Engineer: The target is the UPF0339 protein PM0519 from Pasteurella multocida, or possibly one domain of it, and the binder is an antibody Fv.

The target sequence is: MALGWYELKLAKDGQFMFNLKAANSQVILTSELYRSRSAAENGIASVQKNGLDEKNFEVRVAKNDKPYFVLKAKNHQEIGRSQYYSSSVSAKKGIVSVTKNAASTVIKDLTNEA

The starting heavy and light chains are: VH: EVQLVQSGAEVKKPGESLKISCKGSGYTFTDYLIGWVRQMPGKGLEWMGDIDPKVSKTYYSEKFKVQVTISADKSISTAYLQWSSLKASDTAMYYCARLDPKEHYVYDYWGQGTLVTVSS VL: DIVMTQTPLSLSVTPGQPASISCRSSQSLLSDDGRTYLHWYLQKPGQSPQLLIYEASNRFEGVPDRFSGSGSGTDFTLKISRVEAEDVGVYYCMQMVEAPFTFGQGTKVEIK

Backbone model:
Amino acid sequence: MALGWYELKLAKDGQFMFNLKAANSQVILTSELYRSRSAAENGIASVQKNGLDEKNFEVRVAKNDKPYFVLKAKNHQEIGRSQYYSSSVSAKKGIVSVTKNAASTVIKDLTNEA
Amino acid sequence: EVQLVQSGAEVKKPGESLKISCKGSGYTFTDYLIGWVRQMPGKGLEWMGDIDPKVSKTYYSEKFKVQVTISADKSISTAYLQWSSLKASDTAMYYCARLDPKEHYVYDYWGQGTLVTVSS
Amino acid sequence: DIVMTQTPLSLSVTPGQPASISCRSSQSLLSDDGRTYLHWYLQKPGQSPQLLIYEASNRFEGVPDRFSGSGSGTDFTLKISRVEAEDVGVYYCMQMVEAPFTFGQGTKVEIK
Repeated sequence: MALGWYELKLAKDGQFMFNLKAANSQVILTSELYRSRSAAENGIASVQKNGLDEKNFEVRVAKNDKPYFVLKAKNHQEIGRSQYYSSSVSAKKGIVSVTKNAASTVIKDLTNEA
Repeated sequence: EVQLVQSGAEVKKPGESLKISCKGSGYTFTDYLIGWVRQMPGKGLEWMGDIDPKVSKTYYSEKFKVQVTISADKSISTAYLQWSSLKASDTAMYYCARLDPKEHYVYDYWGQGTLVTVSS
Repeated sequence: DIVMTQTPLSLSVTPGQPASISCRSSQSLLSDDGRTYLHWYLQKPGQSPQLLIYEASNRFEGVPDRFSGSGSGTDFTLKISRVEAEDVGVYYCMQMVEAPFTFGQGTKVEIK
């Protein structure tokens, strides 16, 4: 089973964020914004732990009627969210993809790139 | 100014139903969760549950999950705590509090409390 | 469930003297996100709880600087450098690292 990787990035406003990608380079989970690099790295660790269990995910419907999912921490905080999907079935497959890739220890530091 | 205004004190008999309210103002209601906290007479604070009014998701303490229903009406910026059949042991002060889900993850503003007295 | 234990449960203080309240948790309050979700509240007589300290050591807006919080992991302390009459009430620590969220038993502070 080929694992994906995490990409640590700077957002437009200078805050930190990360994406989890599957092996085909598709972004399957996008983090919140963090004020420091260490906070974003802790966020990655949180996904590595919480993203293994489908029970920690919640499927939602956006204003444009497209499903997406969020990953939740033990205190109900959102850790990250998915892209929009065309159907609930696709969103649930996206959750499975996160559960298969979350354990990845590969982190690519993109904070020095545009 | 952020305010949480709760409904007035209630005196009830065992077996009666009750719905108490918590109205938020001075902020965008759907950007925050509302939690409910019980304080029995002369006792400490107990977390009962939270509601996220944006997505209508409710999180219960297991102790209270079958005893109460937490709900919200975002169109009037109001959260509710409700019992279908009150017991004398439900006599307590009930507080609502606003939970900041993004910045500090803390109950920052509290309602004035609703005293519920259940006696025969 | 995370058990929060406060000591002492009652404290009688001469005005102008310091006070110290301990809060101990049954497990670490350091979340997976690197933050410590330990908060302190004061409930003055006949009033709702009010936030004093969030995330172990940060004073909430409008809280006097005589209040300070410290600690990490499982051991936390609230200090009042000079107790004033308006500081009387019951102090609670609270964890929000894991549901169900739990409070300490409370520490009643009185002026003697």

Where does the antibody sit?

Analyst: Mainly on the target loop from Lys74 to Gln77, which meets heavy Tyr59 and Tyr105, light Tyr37 and CDR-L3. Heavy CDR-H2 also reaches the target's strand residues Glu58, Arg60 and Lys72, while light Asp32 lies against a helix. Numbering is sequential along each chain, not by an antibody scheme. All structures and binding outcomes here are predicted, not measured.

Engineer: Call the best design so far the template. Trial 1 makes three replacements in it: heavy V55T, heavy Y105D and light D33L. What happens?

Analyst: It is predicted to bind far more weakly, so the template stays. Heavy Tyr105, in CDR-H3, normally hydrogen-bonds to the target's Asn75 backbone and rests against Asn75 and Gln77. Heavy Val55 leans on target Arg60, and light Asp33 only grazes the target. The variant has no reliable pose. Trading an aromatic ring for a short acid is a plausible cost, but it isn't isolated.

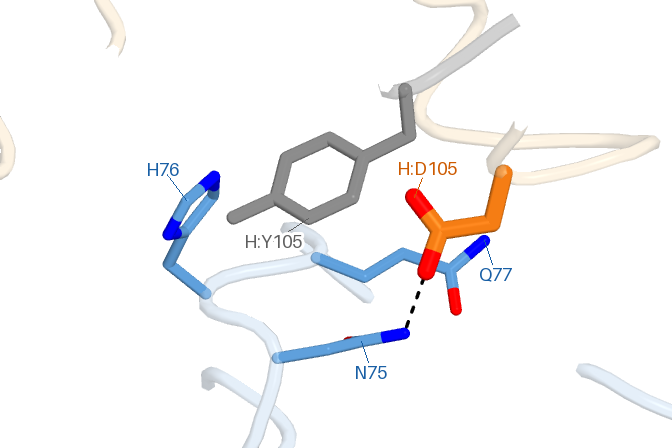
Heavy Y105D is shown with the old side chain gray, the new one orange, and target Asn75, His76 and Gln77 blue. In every panel, a dashed line is a polar contact in that particular model; only those that persist from model to model count as bonds in the text.

Engineer: What about heavy L33M, in trial 2?

Analyst: Predicted binding is about the same, and it isn't kept. Neither side chain at this CDR-H1 position holds a steady target contact, which may be why the swap matters little.

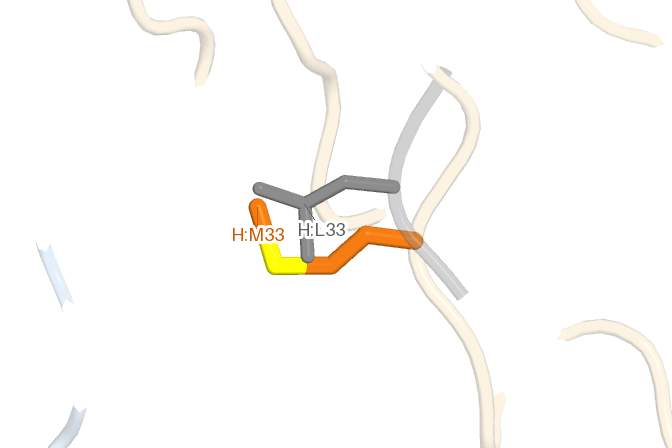
Heavy L33M is shown with no target residue near enough to draw.

Engineer: Trial 3 is heavy K102R.

Analyst: It is expected to be an equivalent binder, so the template stands. In CDR-H3, the lysine has no lasting contact, and the similarly charged arginine just brushes target Leu33.

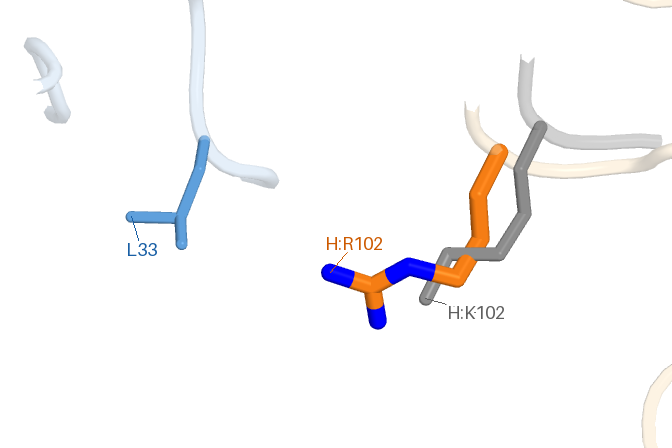
Heavy K102R appears beside target Leu33.

Engineer: Trial 4 combines heavy V55T with light D32L and F101Y.

Analyst: That is expected to be a weaker binder and is dropped. Light Asp32, in CDR-L1, forms a salt bridge with target Lys49 and a hydrogen bond with Asn50, whereas leucine merely rests against them. Heavy Thr55 loses the contact with target Arg60. Light Tyr101 gains a hydrogen bond to the target's Asn75 backbone, but the gains apparently don't cover the losses.

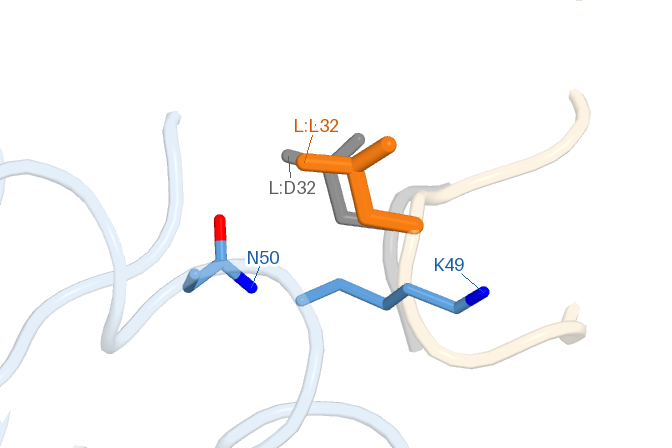
Light D32L is shown with target Lys49 and Asn50, the old binder laid onto the new pose.

Engineer: And trial 5, heavy Y105T with light M96Q and V97T?

Analyst: It is predicted to bind more weakly, and the template stays. Heavy Thr105 still touches target Asn75 but loses tyrosine's hydrogen bond and its contact with Gln77. Both CDR-L3 replacements keep their previous contacts, so I suspect the missing ring, though the three aren't separated.

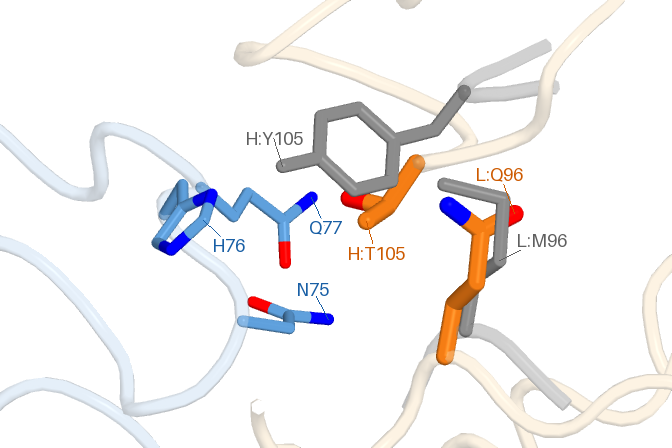
Heavy Y105T and light M96Q are shown with target Asn75, His76 and Gln77.

Engineer: Trial 6 has heavy Y105S, plus light Y37S, V97E and A99S.

Analyst: This is expected to be a far weaker binder and is discarded. No dependable pose emerges, so only the old contacts can guide us. Both tyrosines lie against target Gln77, and light Tyr37 hydrogen-bonds to it. Serine keeps a hydroxyl but probably lacks the reach and surface to stand in.

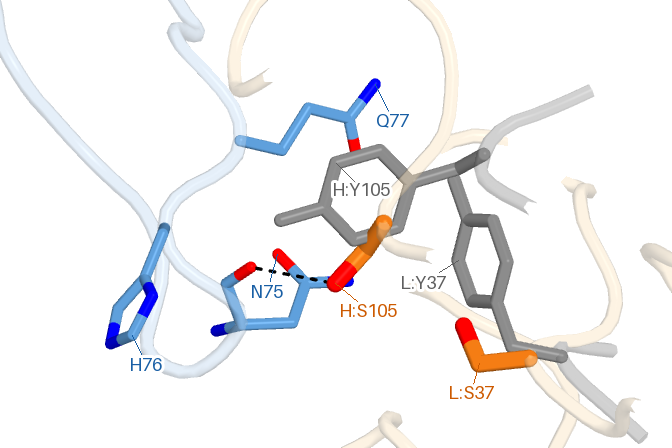
Heavy Y105S and light Y37S appear with target Asn75, His76 and Gln77.

Engineer: Trial 7 brings heavy K57R, P101T and Y105K, with light A99W.

Analyst: It is predicted to bind more weakly, so none is kept. Heavy Arg57 forms a salt bridge with target Glu58, heavy Lys105 hydrogen-bonds to target Asn75 and Gln77, and light Trp99 spreads over the target loop. Light Tyr37 loses its bond to target Gln77, and light Glu98 leaves target Lys74. With so much gained, the contacts don't readily explain the result.

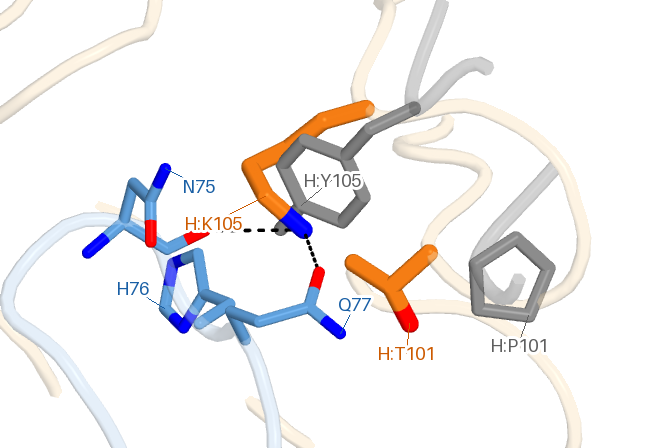
Heavy Y105K and P101T are shown with target Asn75, His76 and Gln77.

Engineer: What does light A99S do alone, in trial 8?

Analyst: Predicted binding hardly moves, and the template is unchanged. This CDR-L3 residue bonds to target Lys74 backbone to backbone, which alanine and serine can do equally.

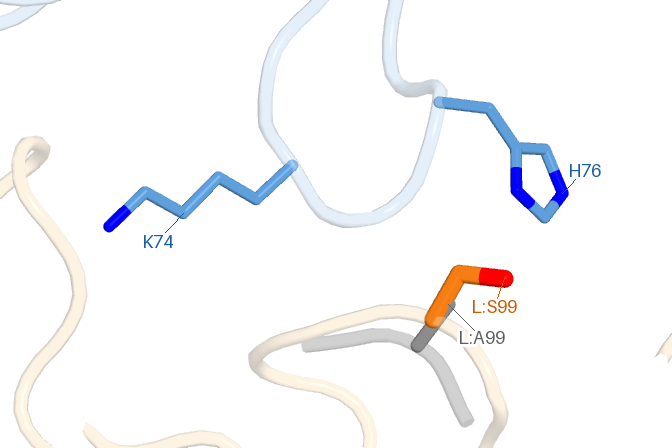
Light A99S appears with target Lys74 and His76.

Engineer: Trial 9 is heavy V55Q.

Analyst: It is expected to be a weaker binder, though with some doubt, and valine stays. Both side chains lie against target Arg60, so the contacts give no clear reason.

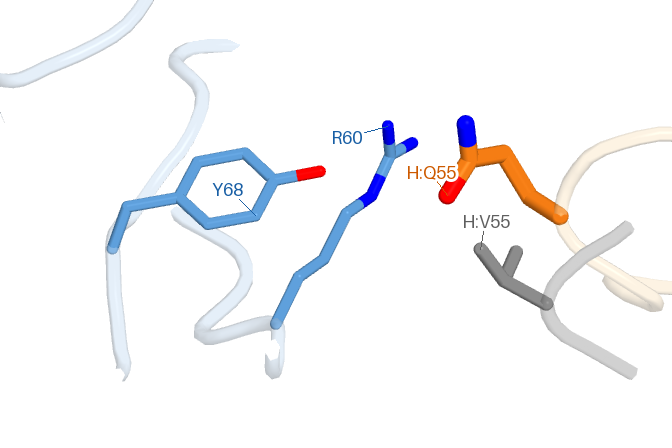
Heavy V55Q is shown with target Arg60 and Tyr68.

Engineer: Trial 10 makes heavy D52N, P101R and K102R.

Analyst: It is predicted to bind slightly more tightly and becomes the template. Where heavy Pro101 only grazes target Gln77, arginine bonds to it through its own backbone and forms a salt bridge with target Glu32. Heavy Asn52 and Arg102 make only glancing contacts. Heavy Glu103 gains hydrogen bonds to target Ser36 and the Arg35 backbone, while heavy Tyr59 loses its bond to target Lys72. CDR-H3's engagement of this second loop may explain the small gain.

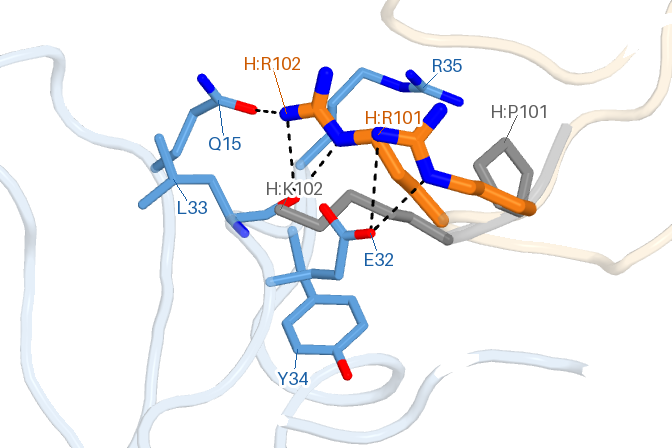
Heavy K102R and P101R are shown with target Gln15, Glu32, Leu33, Tyr34 and Arg35, the old binder laid onto the new pose.

Engineer: How does light Y37R fare in trial 11?

Analyst: It is expected to be a stronger binder and is carried forward. In the template, this CDR-L1 tyrosine now only skims target Asn75 and Gln77. Arginine hydrogen-bonds to Gln77, perhaps because a long, flexible donor reaches it more easily. Light Asp32 also gains hydrogen bonds to target Lys49 and Asn50.

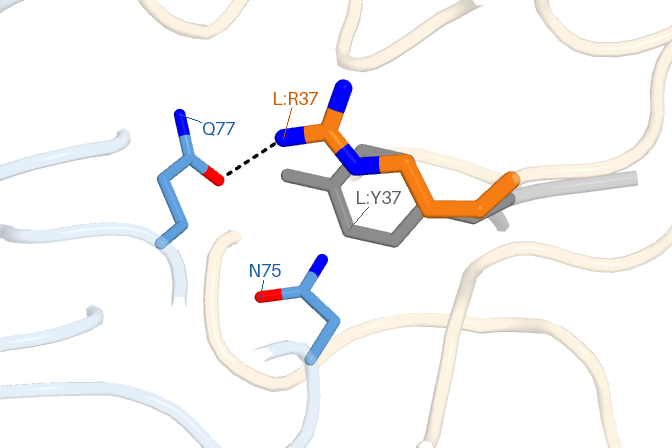
Light Y37R appears with target Asn75 and Gln77.

Engineer: Trial 12 pairs heavy R101T and H104K with light R37K and A99S.

Analyst: Predicted binding is about level, so the template holds. Heavy Thr101 loses the salt bridge to target Glu32 but keeps its backbone bond to Gln77, and light Lys37 loses arginine's hydrogen bond. Heavy position 104 still has no steady contact, and light Ser99 keeps its backbone bond. New contacts from heavy Trp47 and Tyr59 may offset the losses.

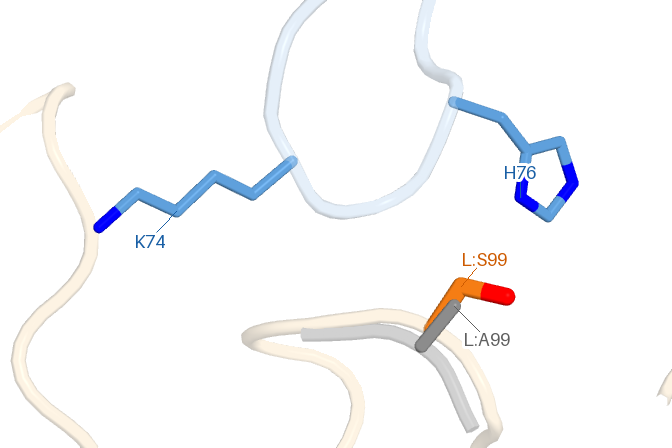
Light A99S is shown with target Lys74 and His76.

Engineer: Trial 13 is heavy L33M with light M96D and A99S.

Analyst: It is predicted to bind more weakly and is set aside. The light replacements keep their backbone bonds to target Asn75 and Lys74, and heavy Met33 just reaches target His76. Elsewhere, heavy Arg101 and Tyr105 lose hydrogen bonds to target Gln77 and Asn75 respectively, which suggests an indirect disturbance of CDR-H3.

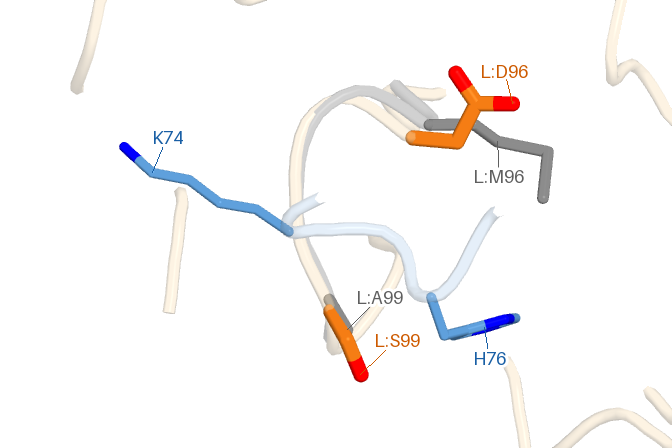
Light A99S and M96D appear with target Lys74 and His76.

Engineer: Trial 14 is heavy T58A and V106Y with light M96D and A99S.

Analyst: This is predicted to bind more tightly, and all four enter the template. Neither heavy position contacts the target steadily, before or after, and the light backbone bonds persist. Heavy Arg102 now settles against target Glu32 and Tyr34, and heavy framework Trp47 against target His76, although heavy Asp100 loses a salt bridge to target Arg35. Since trial 13 shares the light pair, the heavy replacements may help by repositioning the loops, but neither is tested alone.

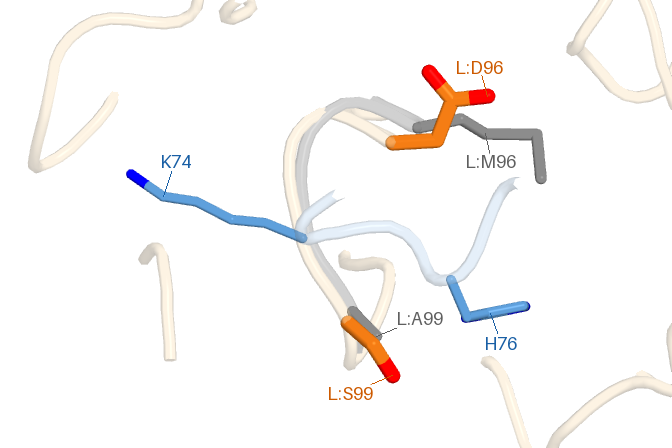
Light A99S and M96D are shown beside target Lys74 and His76.

Engineer: Which design is best overall?

Analyst: That one, which has a confidently modelled interface and is predicted to bind far more tightly than the start. It carries heavy D52N, T58A, P101R, K102R and V106Y, and light Y37R, M96D and A99S.

Its sequence is: VH: EVQLVQSGAEVKKPGESLKISCKGSGYTFTDYLIGWVRQMPGKGLEWMGDINPKVSKAYYSEKFKVQVTISADKSISTAYLQWSSLKASDTAMYYCARLDRREHYYYDYWGQGTLVTVSS VL: DIVMTQTPLSLSVTPGQPASISCRSSQSLLSDDGRTRLHWYLQKPGQSPQLLIYEASNRFEGVPDRFSGSGSGTDFTLKISRVEAEDVGVYYCMQDVESPFTFGQGTKVEIK

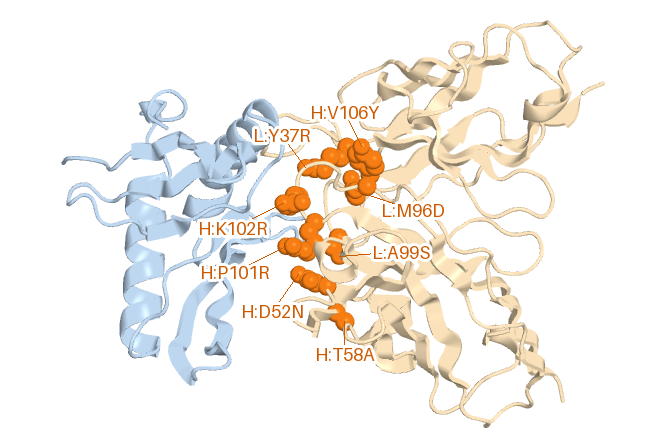
The whole final complex is shown with the target pale blue, the binder pale orange and side chains that differ from the start as orange spheres.

Engineer: So what does this target want from a binder?

Analyst: The predictions favor aromatic side chains around its Lys74 to Gln77 loop: heavy Trp47, Tyr59 and Tyr105, and light Phe101. Light positions 96 and 99 bond to that loop through their backbones, so their side chains seem freer to vary.

They also favor long polar side chains at heavy 101 to 103, reaching the target's Glu32 to Arg35 stretch. Arginine at light 37 is the only replacement predicted to help alone, although its bond to target Gln77 doesn't persist in the final model. At the edges, the best design keeps light Asp32 by target Lys49 and Asn50, and pairs heavy Lys57 with target Glu58.

They argue against replacing heavy Tyr105, since every variant lacking it fares worse, albeit always alongside other replacements. More tentatively, they disfavor leucine at light 32 and polar substitutes for heavy Val55. Added contacts alone, as trial 7 shows, don't ensure tighter predicted binding.